# Side-chain swaps in a minibinder against an MBL fold metallo-hydrolase

The target was an MBL fold metallo-hydrolase from Actinomycetes.

Target sequence: MTNNSDTTSTESASGIHRISTYVPDGPPGGITFNQFVVMGDEPLLFHTGTRRLFASVRDAVADVVDPASIRWISSGHASRPDEYGALNEWEALAPSATATHGWTGCFVCLDDMSTRPPRPLADGEVIDVGGHHLRWIDTPHVPGPWEAGVLFDETTKTLFCGDLFARTGPAAATTTDSITDAAIAHDVLMHGHAYTNNTGPTLRRLAALEPQRLALMHGPTFVGDGAAELEALANYFDDRLAVA

Starting binder sequence: MTKKEEAIALAEEIIKLSAAVLNGKKELAPELDRVWQEFFSLIKANADPANPDYFFFKQTFRTILRLYHYTVTQ

Modelled complex:
Amino acid sequence: MTNNSDTTSTESASGIHRISTYVPDGPPGGITFNQFVVMGDEPLLFHTGTRRLFASVRDAVADVVDPASIRWISSGHASRPDEYGALNEWEALAPSATATHGWTGCFVCLDDMSTRPPRPLADGEVIDVGGHHLRWIDTPHVPGPWEAGVLFDETTKTLFCGDLFARTGPAAATTTDSITDAAIAHDVLMHGHAYTNNTGPTLRRLAALEPQRLALMHGPTFVGDGAAELEALANYFDDRLAVA
Amino acid sequence: MTKKEEAIALAEEIIKLSAAVLNGKKELAPELDRVWQEFFSLIKANADPANPDYFFFKQTFRTILRLYHYTVTQ
Repeated sequence: MTNNSDTTSTESASGIHRISTYVPDGPPGGITFNQFVVMGDEPLLFHTGTRRLFASVRDAVADVVDPASIRWISSGHASRPDEYGALNEWEALAPSATATHGWTGCFVCLDDMSTRPPRPLADGEVIDVGGHHLRWIDTPHVPGPWEAGVLFDETTKTLFCGDLFARTGPAAATTTDSITDAAIAHDVLMHGHAYTNNTGPTLRRLAALEPQRLALMHGPTFVGDGAAELEALANYFDDRLAVA
Repeated sequence: MTKKEEAIALAEEIIKLSAAVLNGKKELAPELDRVWQEFFSLIKANADPANPDYFFFKQTFRTILRLYHYTVTQ
């Protein structure tokens, strides 16, 4: 139950809570802005939402955990306002909240954005939040810019995709239906990825994690064969690179 | 040679190799990648906020990072 009629929360995996706001304006069909709370002794918030959404996201998080107890704040990028746009608000609210991200993102972005020193993560480094082991994986340009990365929860086999598989429109909290075609349609429309020789291999590296859930920052949480979805997306980018 | 001077030398080599790759000399991309990795490692080893040259390393890294990633995404 949320304190804001536009922002909802759903437990999408054991100890993982999806916070979602559907915004009907903007791209045709609107878009969901999602955040995830990973429960534990040191709770992690993945994405902050925009500064405008801070109060709504805070109130929805309060239904799940004391917002002042948030220990880690992370995201897949540092380039768009819904990733770290409310970082300083969360740092003011939660005395121990610390941004954590790949080294490049910390060095070029977060060191100048955060009010506390961020915690840089090496590729493959694990944070234990007390109940979940979250692995940071660098994914430069997949999608977006050089500081891109993902978190993988080894406990629930949940991949926090950042903008991978992003789509417009309203979304259910979870789906078992394939998400790849919608992601391709969105990429064709929004031109959201650089096409490099490393795009396909990076997605296949993520497929090798065999995620059981793909947690989208824009769209539903996919429950099922995440490797198959990631392979299909990798094939799309390989095909597009071959004709570019 | 100081660490600053090393970073400048590596940055200059990355600029040169990037220009060549962008002008069609794709066979130089492996050498560009090697020099980039050496540059990355040097900056990371010296990116301590207590280092009096911290700002130099940070701004040099930001500049060369943009060039390298532009080059490799073409």

All structures and binding effects described here were computed, not measured.

## Step 1: Phe61Leu

With Phe61Leu in place, the binder was predicted to far outperform the starting design. On binder helix 3, Phe61 had touched target Trp103, Thr104, Phe107 and Val108; leucine kept Phe107 and Val108. Binder Trp36 and Phe40 now reached target Trp146, and binder Tyr68 met target His141, although binder Ile43 and His69 gave up contacts. The smaller hydrophobic side chain may have let the helices settle more comfortably. This became the running best.

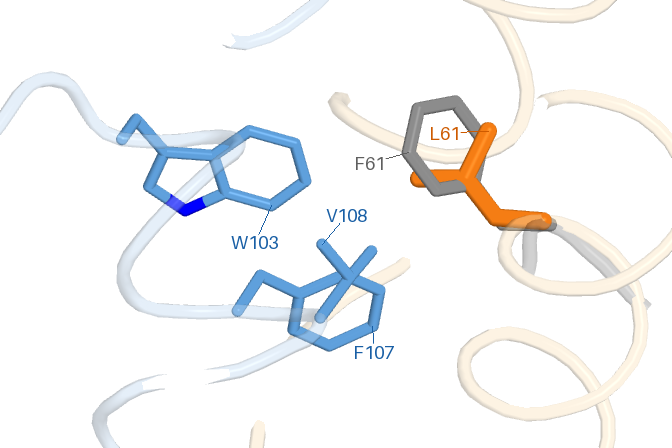
Phe61Leu, with the old binder overlaid on the new pose: old side chain gray, new one orange, and target Trp103, Phe107 and Val108 blue. Each close-up shows one of several predicted models, with close polar atoms joined by dashes; some don't hold up in repeat predictions, and the text doesn't count them.

## Step 2: Phe40His and Tyr68His

With Phe40His and Tyr68His, predicted binding came out stronger than for the running best. On binder helix 2, His40 stayed against target Trp103 and added hydrogen bonds to Thr104 and Trp146, which phenylalanine had only touched. Binder His68 hydrogen-bonded to target His141, where tyrosine had simply rested, and binder His69 regained its own bond there. Compact rings with polar nitrogens seemed to suit these sites. Both swaps were kept, their separate effects unresolved.

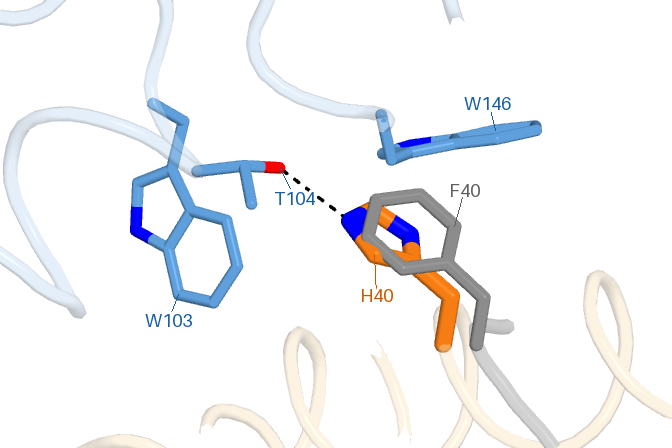
Phe40His beside target Trp103, Thr104 and Trp146.

## Step 3: Gln37Leu and Gln59Asp

The pair Gln37Leu and Gln59Asp was of note because it improved computed binding. On binder helix 2, leucine lay against target Trp146 as glutamine had, perhaps offering the indole a better nonpolar partner. Binder position 59 had no lasting target contact before or after, so the contacts could not explain any contribution from it. Both swaps were carried forward.

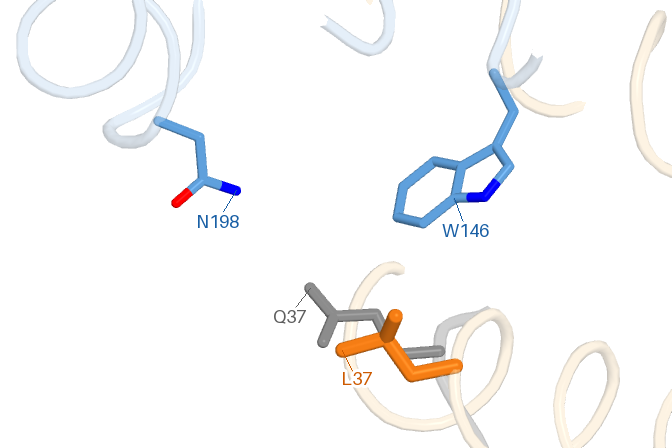
Gln37Leu with target Trp146 and Asn198.

## Step 4: His40Leu and His68Ser

If His40Leu and His68Ser were made, the prediction ran, binding would be severely compromised. The binder's histidines had hydrogen-bonded to target Thor104 and His141, respectively. The variant could not be placed reliably, so its contacts were unknown. Leucine's side chain cannot hydrogen-bond, and serine may have been too short to reach. Neither was kept.

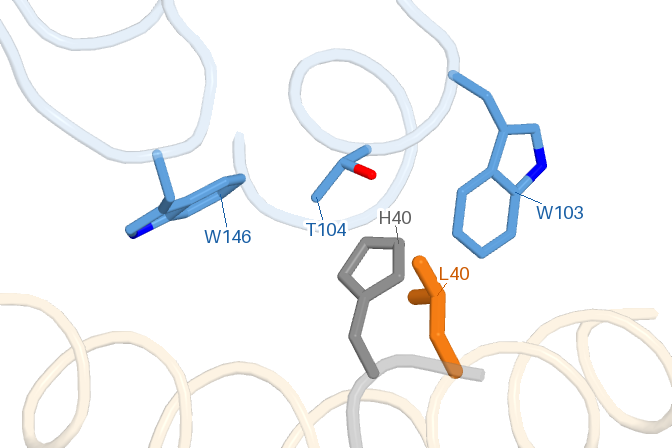
His40Leu with target Trp103, Thr104 and Trp146.

## Step 5: Lys44Ile and Thr73Gln

For Lys44Ile with Thr73Gln, modelled binding was much lower. Binder position 44 still touched target Trp103, while position 73 traded contact with target His193 for a hydrogen bond to the His191 backbone. Binder His40 and Leu61 both lost touch with target Trp103, which may have outweighed the new bond. The running best stood.

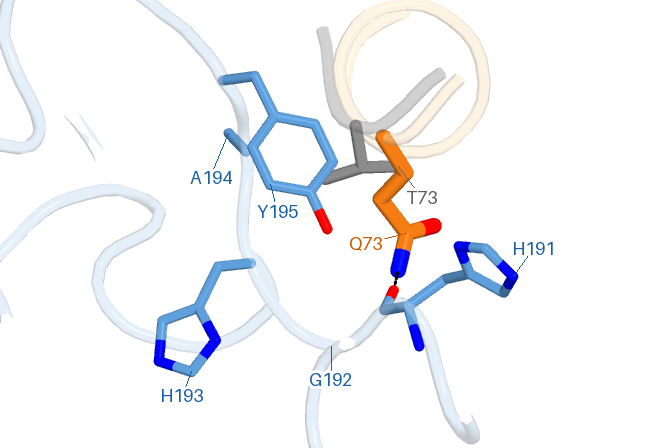
Thr73Gln beside the target stretch from His191 to Tyr195.

## Step 6: His68Asn and Val72Gly

With His68Asn and Val72Gly in place, the binder was predicted to fall far short of the running best. On binder helix 3, His68 had bonded to target His141, and Val72 had nestled among target His141, Ala194 and Thr196, its backbone hydrogen-bonded to that of Tyr195. No trustworthy pose emerged. Glycine probably removed packing and loosened the helix, though asparagine could also have mattered. Both were dropped.

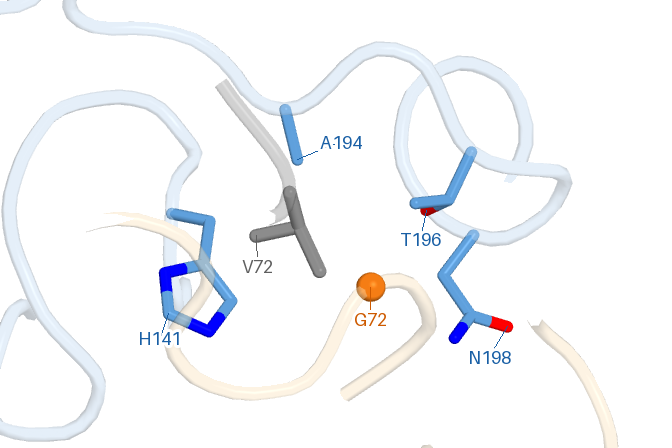
Val72Gly overlaid on the earlier design's pose, with target His141, Ala194, Thr196 and Asn198.

## Step 7: Phe57Asn and Val72Thr

With Phe57Asn and Val72Thr, computed binding came out much weaker. Binder position 57 lost a glancing contact with target Phe107. Thr72, shaped like valine but polar, lost target His141 and the backbone bond to Tyr195. The pose shifted, separating binder Leu37, His40 and Ile43 from their aromatic partners, and new contacts with target Pro140 and Asn197 apparently did not compensate. The pair was set aside.

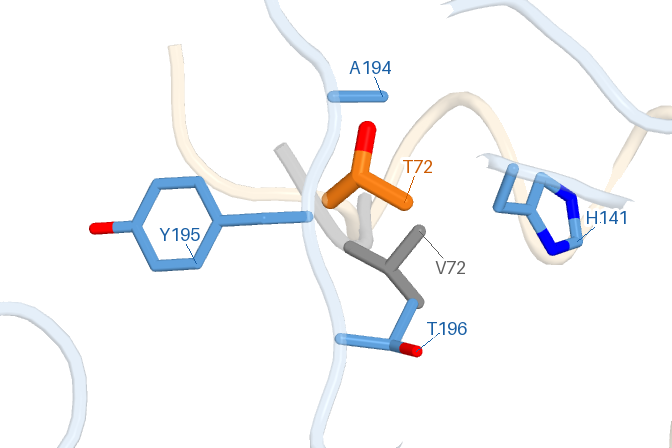
Val72Thr with target His141, Ala194, Tyr195 and Thr196.

## Step 8: Leu61Ile and Gln74Glu

Leu61Ile with Gln74Glu was of note because it sharply impaired predicted binding. In the running best, binder Leu61 touched target Trp103, Phe107 and Val108; isoleucine reached only Phe107, suggesting that branching near the backbone fitted poorly. At the binder's tip, Glu74 lost glutamine's faint contact with target Tyr195. Neither swap went forward.

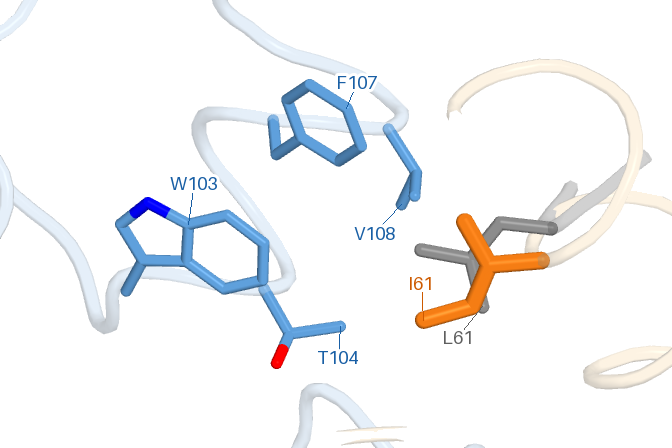
Leu61Ile among target Trp103, Thr104, Phe107 and Val108.

## Step 9: Leu37Lys and Val72Ile

Making Leu37Lys and Val72Ile was expected to compromise binding heavily. The charged binder Lys37 lost leucine's contact with target Trp146, and neighbouring Trp36 came away too. Binder Ile72 kept target His141 and Thr196 but lost Ala194 and the Tyr195 backbone bond, perhaps because its extra bulk held that loop off. The running best was unchanged.

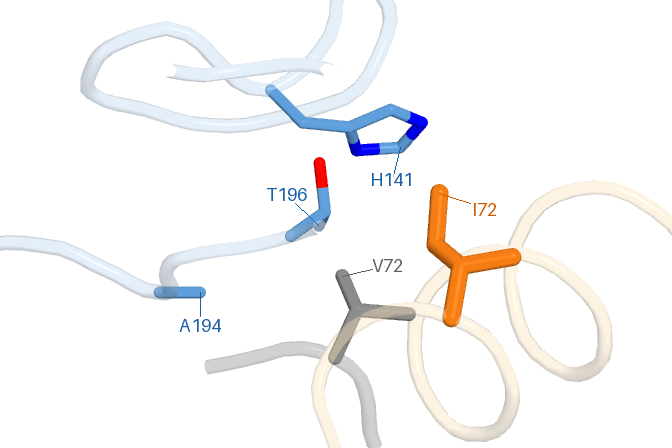
Val72Ile with target His141, Ala194 and Thr196.

## Step 10: His40Phe and Ala47Ser

For His40Phe with Ala47Ser, predicted binding was far lower. Phenylalanine at binder position 40 touched target Trp103, Thor104 and Trp146 but could not supply histidine's hydrogen bond to Thr104. In the binder's loop, Ser47 kept alanine's contacts with target Trp103 and Phe107, bringing a hydroxyl to an aromatic surface. Either change could have been costly, and both were discarded.

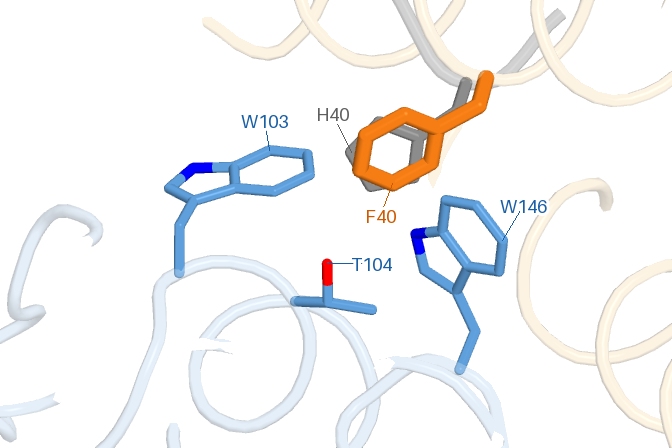
His40Phe beside target Trp103, Thr104 and Trp146.

## Step 11: Ile43Phe

With Ile43Phe in place, the modelled binder underperformed the running best by a wide margin. On binder helix 2, isoleucine had rested against target Phe107; phenylalanine lost that contact and only grazed Trp103. As the sole swap, it accounted for the decline, probably because the larger, rigid ring could not fit isoleucine's space. Ile43 stayed.

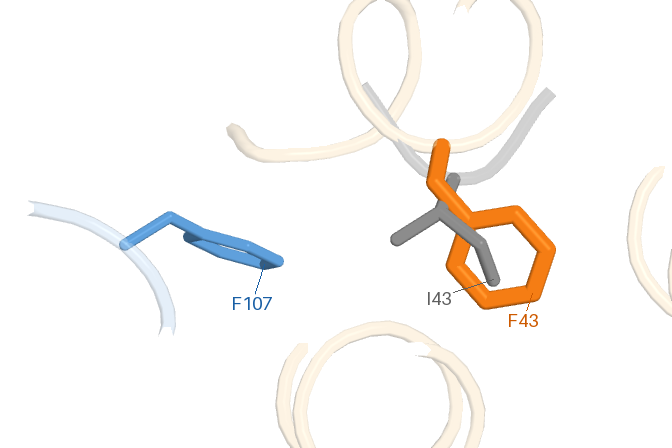
Ile43Phe with target Phe107.

## Step 12: Leu61Phe and Val72Ile

With Leu61Phe and Val72Ile, predicted binding came out far weaker. Binder Phe61 added contact with target Thor104, while Ile72 again lost target Ala194 and the Tyr195 backbone bond. Binder Leu37, Ala47 and His68 also shed contacts, as though the bulkier pair propped the interface open. Neither swap was retained.

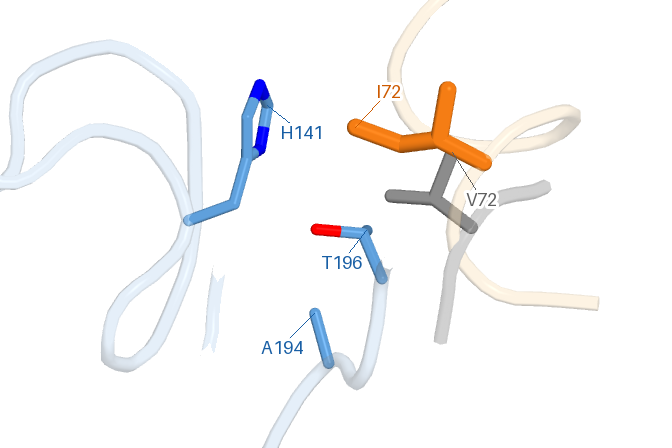
Val72Ile beside target His141, Ala194 and Thr196.

## Step 13: Lys44Phe and Leu61Asp

Lys44Phe with Leu61Asp was of note because it greatly impaired computed binding. Both original binder residues had touched target Trp103, and Leu61 also met Phe107 and Val108. The variant's placement was too uncertain to read contacts from. Burying a carboxylate in that hydrophobic patch was a plausible penalty, though Phe44 may have contributed. The pair was dropped.

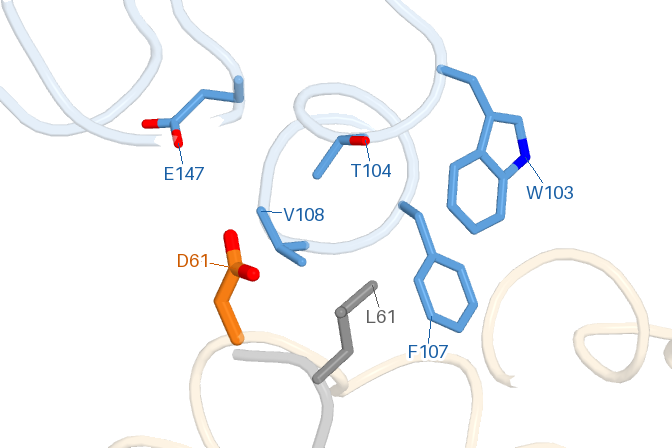
Leu61Asp overlaid on the earlier design's pose, with target Trp103, Thr104, Phe107, Val108 and Glu147.

## Step 14: His68Phe and Val72Ala

If His68Phe and Val72Ala were made, the calculation suggested, binding would suffer badly. Binder Phe68 touched target His141 and Trp146 but lacked histidine's hydrogen bond. Binder Ala72 kept target His141 and the Tyr195 backbone bond, yet no longer reached Ala194 or Thr196. Preserving that backbone bond was apparently not enough, and the running best remained.

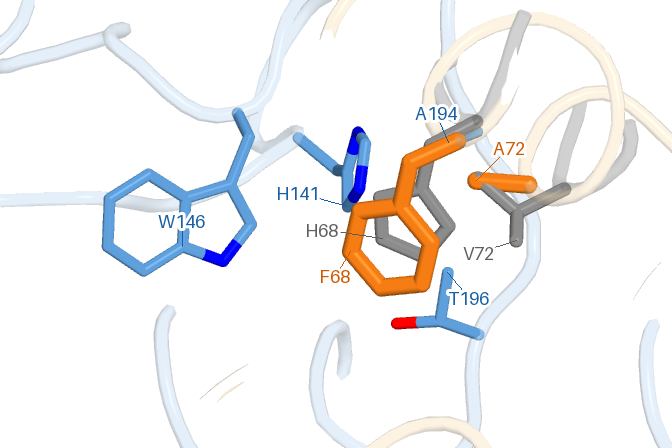
Val72Ala and His68Phe with target His141, Trp146, Ala194 and Thr196.

## Step 15: Leu61Tyr and Val72Glu

For Leu61Tyr with Val72Glu, expected binding was much lower. No dependable complex was obtained, leaving only the old contacts to reason from. Tyrosine may have crowded binder Leu61's site by target Phe107 and Val108, while glutamate brought length and charge to the position facing target Ala194 and Thr196. Neither was adopted.

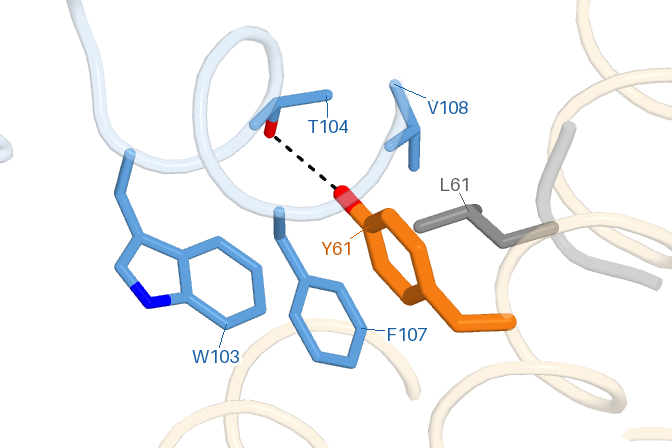
Leu61Tyr with target Trp103, Thr104, Phe107 and Val108.

## Step 16: Leu61Phe and Leu65Phe

With Leu61Phe and Leu65Phe in place, the binder was predicted to trail far behind the running best. Binder Leu65 had touched target Pro145 and Trp146; phenylalanine also reached Thor104, Val108 and Glu147. Binder Phe61 exchanged target Trp103 for Thor104, and binder Lys58 lost its hydrogen bond to the target's Phe107 backbone. The rings, a helical turn apart, may have competed for space. Both were rejected.

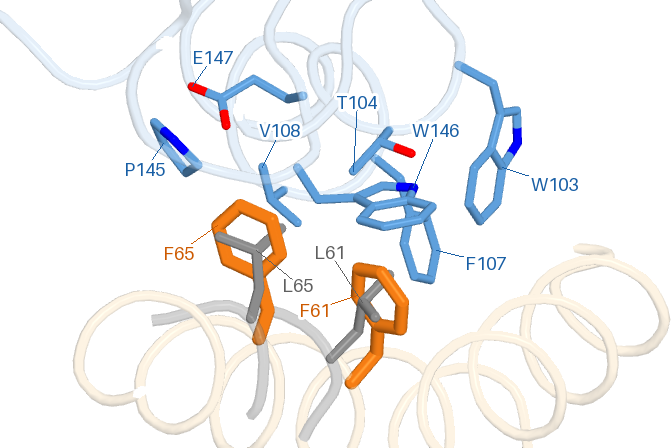
Leu65Phe and Leu61Phe with target Trp103, Thr104, Phe107, Val108, Pro145, Trp146 and Glu147.

## The final design and what the predictions favored

The overall best came from step 3 and carried Gln37Leu, Phe40His, Gln59Asp, Phe61Leu and Tyr68His. It was predicted to bind far better than the start, with a confidently modelled interface.

Final binder sequence: MTKKEEAIALAEEIIKLSAAVLNGKKELAPELDRVWLEFHSLIKANADPANPDYFFFKDTLRTILRLHHYTVTQ

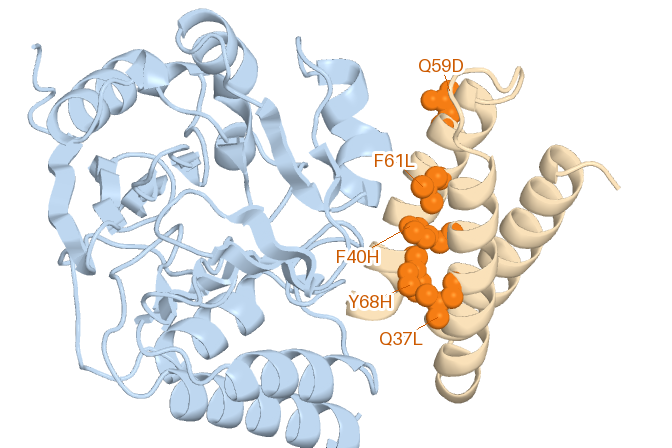
The whole final complex, with the target pale blue, the binder pale orange and side chains that differ from the start as orange spheres.

Against the target's helical patch of Trp103, Phe107 and Val108, the predictions favored modest aliphatic side chains: binder Leu61 and Ile43, each preferred to phenylalanine in a lone swap, with Ala47 alongside. Around target Trp146, they favored the nonpolar surface of binder Trp36, Leu37 and Leu65. Binder Lys58 and Arg62 formed salt bridges to target Asp112 but were never varied.

The favored design also placed hydrogen-bonding histidines at binder position 40, facing target Thor104, and at 68 and 69, facing target His141. At binder position 72, only valine combined contact with target Ala194 and Thr196 with the Tyr195 backbone bond. The evidence for positions 37, 40, 47, 65, 68 and 72 came from paired swaps, so those preferences were less certain.

The predictions argued against aromatic bulk at binder positions 43, 61 and probably 65, charge at 37, 61 or 72, and giving up His40 or His68. Overall, they favored side chains matched to their sites in size and polarity over those that simply touched more of the target.